The starting design is an 89-residue minibinder that lays two helices against a largely helical surface of a mobilization protein from Nonlabens. All structures and binding effects here are computational predictions, not laboratory measurements.

Target: MKSNASRKAVGKTEWIKIRVTSLQKRRYNLMAEKMGYNLSEYIRLLLESKPIPIRKTSEENEFIRSLFLESNRWQSVANMFKKSDPRLSSEVRELVQEFRHKIREYSQNDCKS

Starting binder: DEEEEEEEIEEQKKEFIRLLEEYLDIARKKRKRAKKRLRKMKKELEEAEEEDEELEEQIRKLKKTLKLNKEMIKIAEKFLKKVEEKLEE

The predicted pose of the binder on its target:
Amino acid sequence: MKSNASRKAVGKTEWIKIRVTSLQKRRYNLMAEKMGYNLSEYIRLLLESKPIPIRKTSEENEFIRSLFLESNRWQSVANMFKKSDPRLSSEVRELVQEFRHKIREYSQNDCKS
Amino acid sequence: DEEEEEEEIEEQKKEFIRLLEEYLDIARKKRKRAKKRLRKMKKELEEAEEEDEELEEQIRKLKKTLKLNKEMIKIAEKFLKKVEEKLEE
């Protein structure tokens, strides 16, 4: 059984390699420089300091995007009859808020806030 | 002129109903596809003789998406009924 090997960190002895576009590399370097770090320090600080949301599948992403787009459409329509039927316009806005709330709950980024 | 304004307002409300119906049609089709895909993935997991953690995770994520889709459809259906009732008044 090889399950009990210790994996304690002992300094920066390993490499992580990623490919980025030239534009991305320039942006990251400029941001690091602006904050007074070299690129490696900047990247490590970002990795340690930001929670990374669980990646959604492309189908999941398209579904979530479609819900958001539809809620935006409904909001626009509610604005169109705000004067003529303010009660219905208000109800549509509540629908939009309910949709957006469910999307946030599904994303779990804010479920405990 | 008041008659013309009321007809335009009513047409705007009918247009909103069409938007809700369009959303529901698309969402129901997505629900059907998701259920079919989920069924296939569950069968694939059962036929696997070894544990497949990646497939299990994909099934779990699809279940969550399907649940959200079902909830959104119910919300939109209730609201569509409400709007249709007000238009008939």

On the binder's first helix, F16, L20 and Y23 gather around target W74. On the second, L68, M72, I75 and F79 follow a mostly hydrophobic strip that includes target F63, L67, F99 and L95. Salt bridges line the edges. Each design is made from the best one so far, the incumbent, and compared with it.

The first design is N69→Q, and the predicted effect on binding is unfavorable. Binder residue 69, on the second helix, rests against target F63 with either amide. The contacts don't explain the loss, and N69 stays.

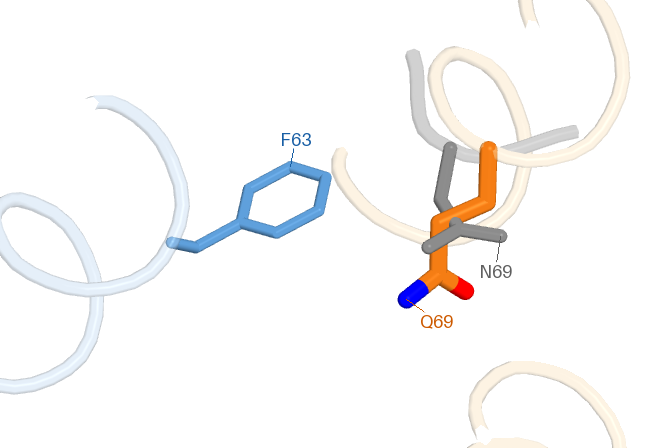
N69→Q beside target F63, with the old side chain in gray, the new one in orange and target residues in blue. The close-ups each come from a single predicted structure, whose polar contacts are dashed; only those that persist from model to model count as bonds in the text.

F16→Y with L68→V is predicted to render the binder less potent. In the incumbent, F16 touches target W74, V77 and V92, while L68 meets target F63, L67, K102 and Y106. The variant cannot be placed reliably. A hydroxyl in one greasy patch or a shortened side chain in the other could be responsible.

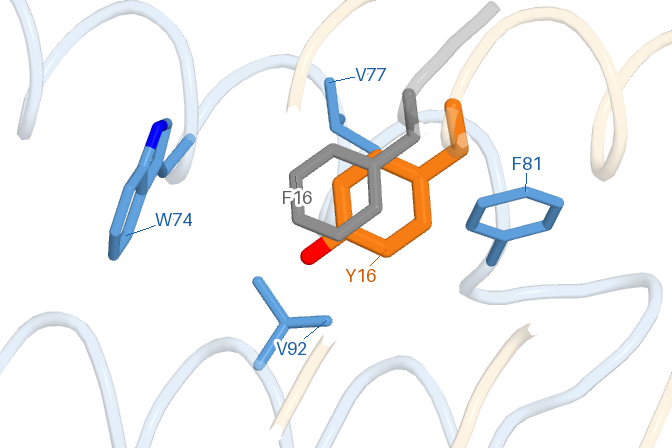
F16→Y among target W74, V77, F81 and V92.

One would expect the Y23→F, K61→L, M72→F variant to bind far more weakly than the incumbent. It removes a hydroxyl near target E70 and W74, gives up a hydrogen bond to the backbone of target R55, and puts a rigid ring where methionine fits among target L67, F99, K102 and I103. No dependable bound structure emerges, and the blame cannot be divided.

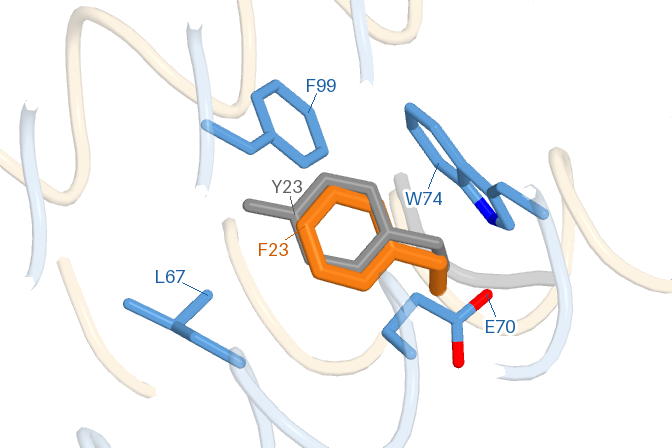
Y23→F with target L67, E70, W74 and F99.

Once K30→R, R37→K and E71→W are introduced, the modelled interaction persists about unaltered. R30 leans on target F63, which the lysine only grazed, and K37 keeps the salt bridge to target E59. W71 trades a salt bridge with target K102 for packing against K102 and E98, while binder L68 and I75 lose their respective contacts with those residues. Gains and losses may cancel, and the incumbent stands.

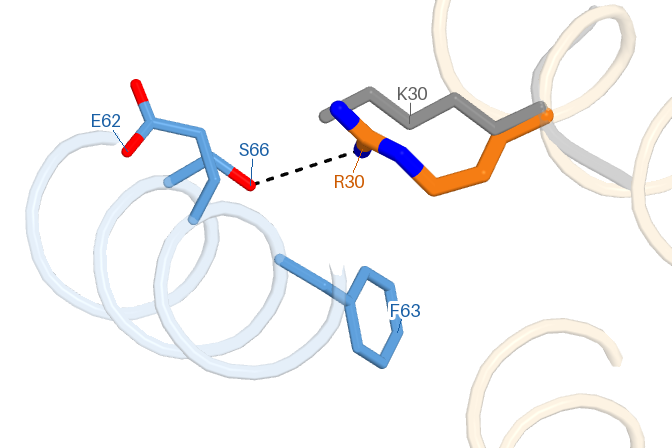
K30→R near target E62, F63 and S66.

For F16→Y on its own, the computed call is unfavorable, and the binding mode becomes uncertain. This substitution is therefore enough to cause a setback without L68→V. The likely reason is that target W74, V77 and V92 offer a nonpolar setting in which a hydroxyl sheds water without finding a good partner.

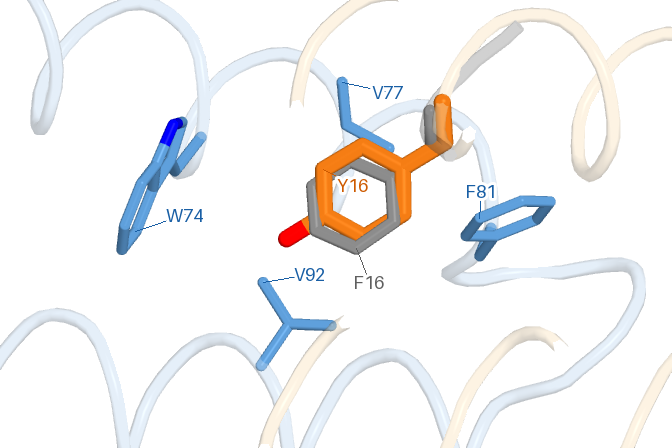
F16→Y shown with target W74, V77, F81 and V92.

Together, R37→N, M72→Y and K82→R render the binder far less potent in the prediction, with no trustworthy placement. Asparagine cannot keep the salt bridge to target E59, and tyrosine brings bulk and polarity to the site between target L67 and F99. Binder K82 only brushes target E91, so it seems the least likely culprit, though nothing is isolated.

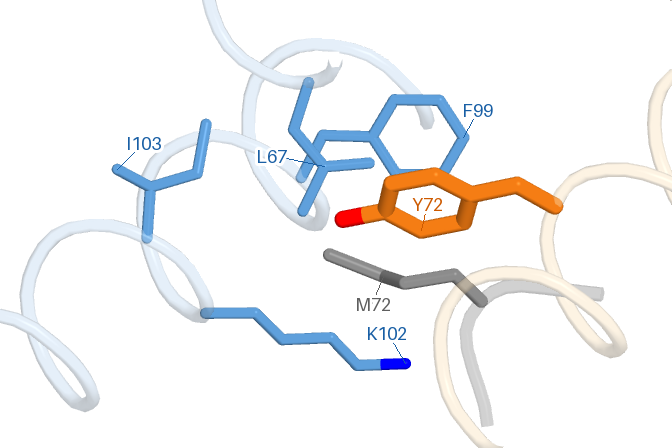
M72→Y among target L67, F99, K102 and I103.

The V83→T variant would be expected to bind far more weakly. Binder V83, late in the second helix, makes only glancing contact with target L88, so the contacts don't account for a loss this large, and the variant's position is unresolved. Perhaps swapping a methyl for a hydroxyl disturbs the binder's own helix packing.

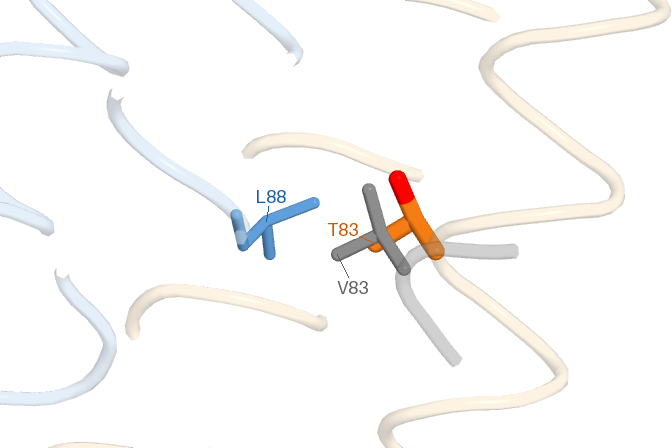
V83→T next to target L88.

With R37→Y and M72→W in place, the predicted interaction weakens sharply. The charge that paired with target E59 is gone, and the largest side chain replaces a flexible one against target L67 and F99. Crowding at binder position 72 is plausible, but there is no reliable complex to inspect, and the lost salt bridge may contribute.

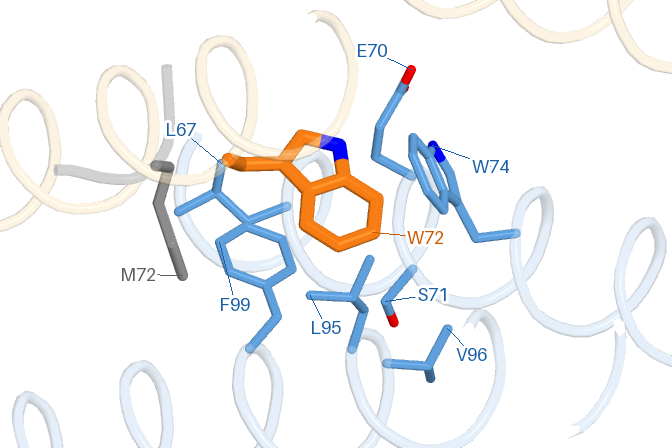
M72→W surrounded by target residues including L67, W74, L95 and F99.

L68→K is evaluated next, and the prediction is strongly unfavorable. The leucine sits against target F63, L67, K102 and Y106, whereas the lysine variant finds no convincing fit. Presumably it is costly to put a positive charge into this hydrophobic cluster, particularly beside the target's own lysine.

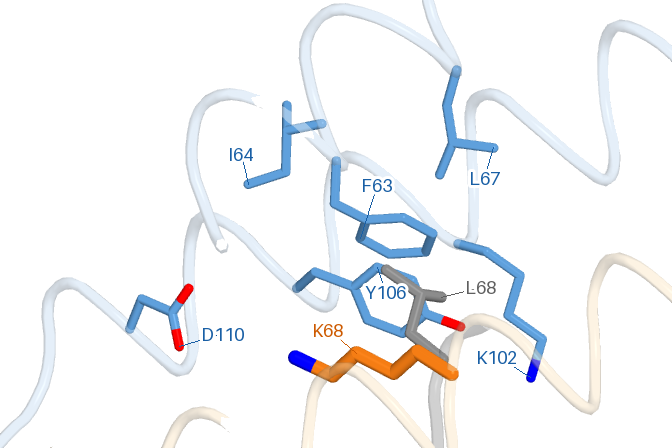
L68→K with target F63, I64, L67, K102, Y106 and D110.

L19→Y with E71→D leaves the binder neither more nor less potent, as modelled. On the first helix, Y19 hydrogen-bonds to target E70 and lies against target R73 and W74, a real advance on leucine's marginal contact. However, D71 loses the salt bridge to target K102, binder E22 loses its bridge to target R73, and binder F16 and Y23 slip from target V92 and L67. The new contacts bring no net gain, so neither substitution is kept.

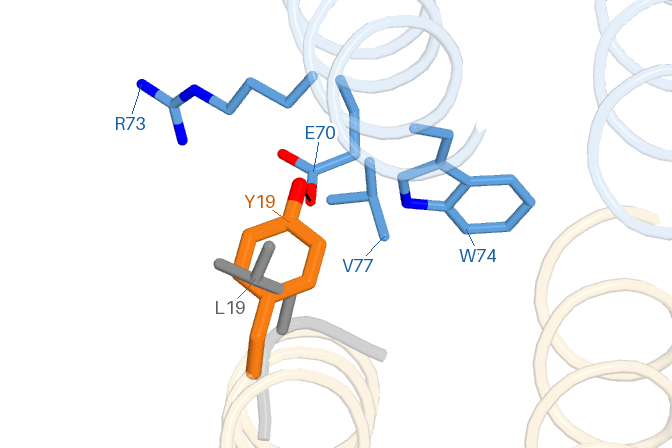
L19→Y facing target E70, R73, W74 and V77.

One would expect the E71→Q variant to bind more tightly, and it becomes the incumbent. Glutamine gives up the salt bridge and hardly reaches target K102, while binder I75 now settles against that lysine. The ion pair is apparently dispensable, as exposed ones often are. Since the tryptophan and aspartate designs also lost it without improving, breaking it is probably not the whole explanation.

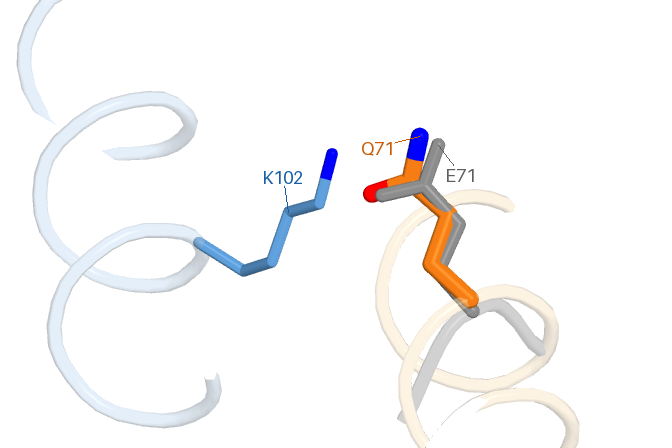
E71→Q beside target K102.

Once Q12→N and K86→E are added, the computed interaction strengthens, and both are carried forward. N12 leaves target M80 to contact F81 and hydrogen-bond to S84. At the end of the second helix, K86 paired with target E91 but sat near the like charge of target R87, and E86 reverses that arrangement. Binder K82 now bridges to target E91, so both target charges have partners. Either substitution could be driving the gain.

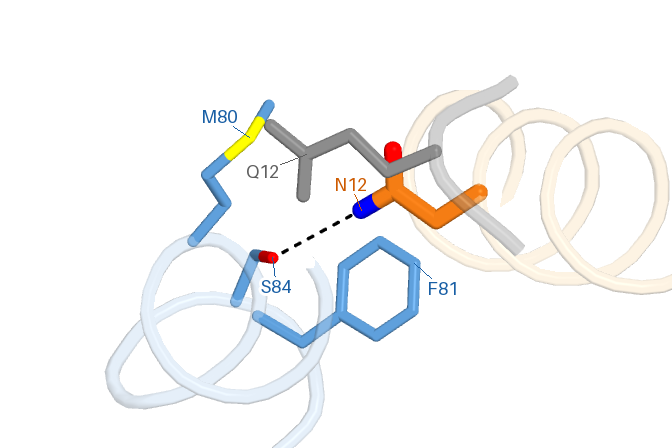
Q12→N near target M80, F81 and S84.

For K13→N with F16→I, the predicted verdict is strongly unfavorable. N13 nearly loses the lysine's contact with target L88. In this incumbent F16 reaches target W74, F81, V92 and L95, but isoleucine keeps only F81 and picks up L88. Binder Y23 also comes away from target L67 and W74. This suggests that the ring helps seat the whole first helix, although K13→N may share the blame.

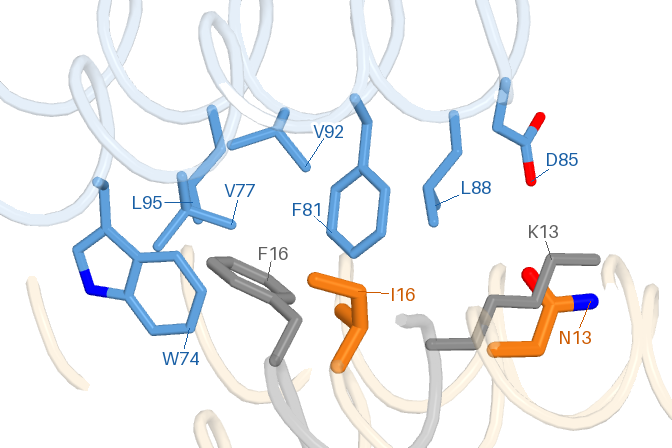
F16→I and K13→N with target residues including W74, F81, L88, V92 and L95.

K64→G with T65→I is predicted to leave potency about where it was. Glycine forfeits a salt bridge to target D110 and most of the contact with target Y106. I65 keeps target E60 and exchanges Y106 for E59 and F63. Better hydrophobic packing may be offsetting the missing lysine and glycine's poor helix propensity. The incumbent is unchanged.

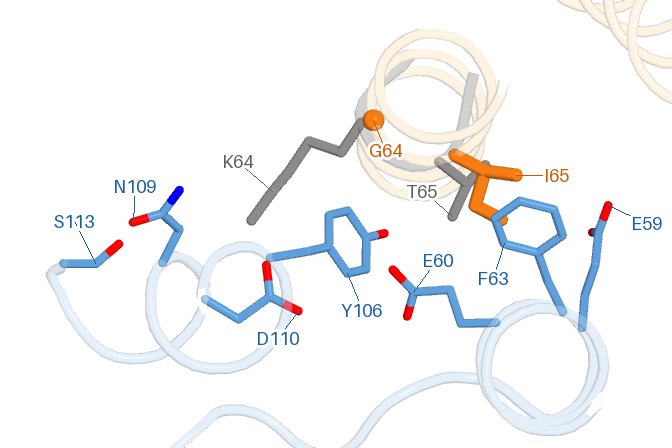
T65→I and K64→G near target E59, E60, F63, Y106 and D110.

The L20→Y, M72→L, K82→R variant is expected to bind far more weakly, and no credible arrangement is found for it. Tyrosine enlarges a side chain already against target W74, leucine introduces a branch between target L67 and F99, and arginine replaces the lysine paired with target E91. Every design that replaces binder M72 has fared badly, which hints that its slender shape matters, but each also carried other substitutions.

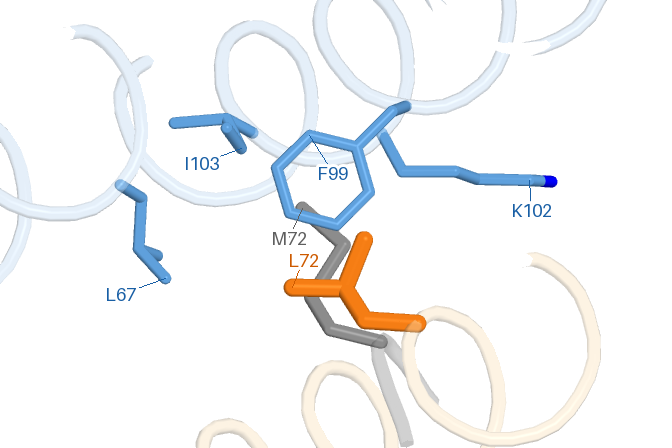
M72→L among target L67, F99, K102 and I103.

Once I9→Q, K61→R and T65→I are introduced, the modelled interaction strengthens, making this the incumbent. Q9 keeps contact with target D85 and hydrogen-bonds to the backbone of target S84. R61 exchanges a hydrogen bond to the target R55 backbone for contact with target I54 and salt bridges to target E60 and D110. I65 again covers target F63, this time with binder K64 intact. Each change looks chemically suitable, but the credit belongs to the set.

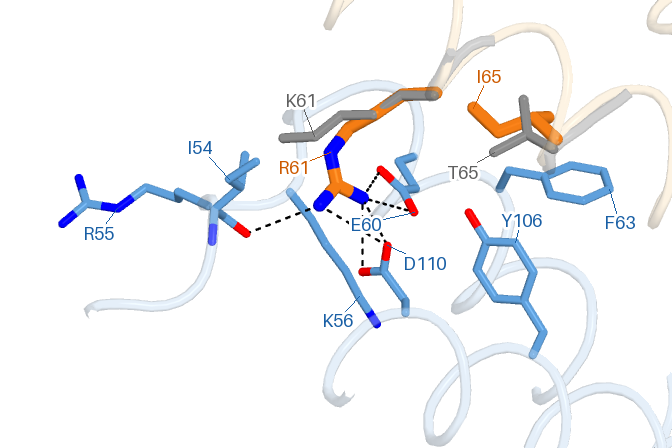
K61→R and T65→I with target I54, R55, E60, F63, Y106 and D110.

I75→W renders the binder far less potent by prediction, so it is dropped. Tryptophan keeps isoleucine's contacts with target E98, F99 and K102 and adds L95. On the other helix, though, binder F16 loses target W74 and L95, and binder Y23 loses target L67. The bulky ring probably wedges the binder away from more valuable contacts.

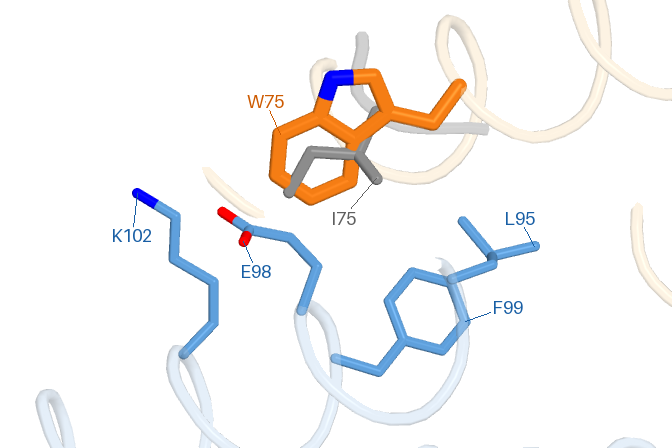
I75→W against target L95, E98, F99 and K102.

The best design overall carries I9→Q, Q12→N, K61→R, T65→I, E71→Q and K86→E. It is predicted to bind far better than the starting design, and its interface is modelled with confidence.

Final binder: DEEEEEEEQEENKKEFIRLLEEYLDIARKKRKRAKKRLRKMKKELEEAEEEDEELEEQIRRLKKILKLNKQMIKIAEKFLKKVEEELEE

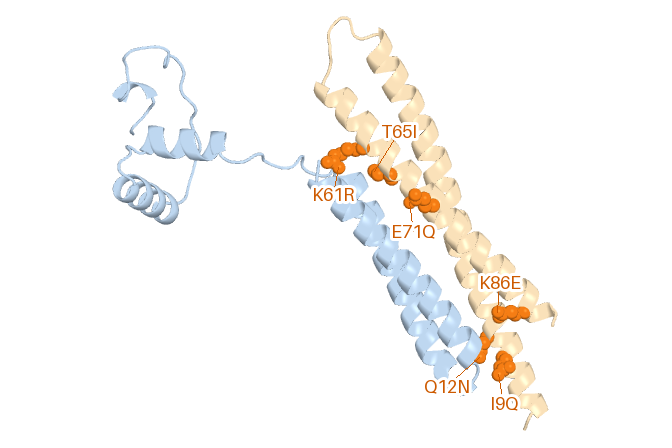
The final complex, with the target in pale blue, the binder in pale orange and side chains that differ from the start as orange spheres.

For this target, the predictions favor a close-fitting hydrophobic center. On the binder, that means phenylalanine at 16 against target W74 and V92, leucine at 68 against target F63 and Y106, and isoleucine at 75 against target F99. Binder L20, Y23, M72 and F79 complete that surface, though none was tested alone. Valine at 83 is worth keeping despite its slight contact.

The predicted gains come around the edges. They favor amides at binder 9 and 12 near target S84, a neutral glutamine at 71, and isoleucine at 65 over target F63. They also favor arginine at 61 between target E60 and D110, and glutamate at 86 facing target R87, with binder K82 serving target E91. Of these, only the glutamine at 71 is supported by a single substitution.

The predictions argue against a hydroxyl at binder 16 or 83, a positive charge at 68, a longer amide at 69, a bulky ring at 75 and, more tentatively, any replacement of M72. Be wary of a larger side chain that gains local contacts while loosening those on the other helix.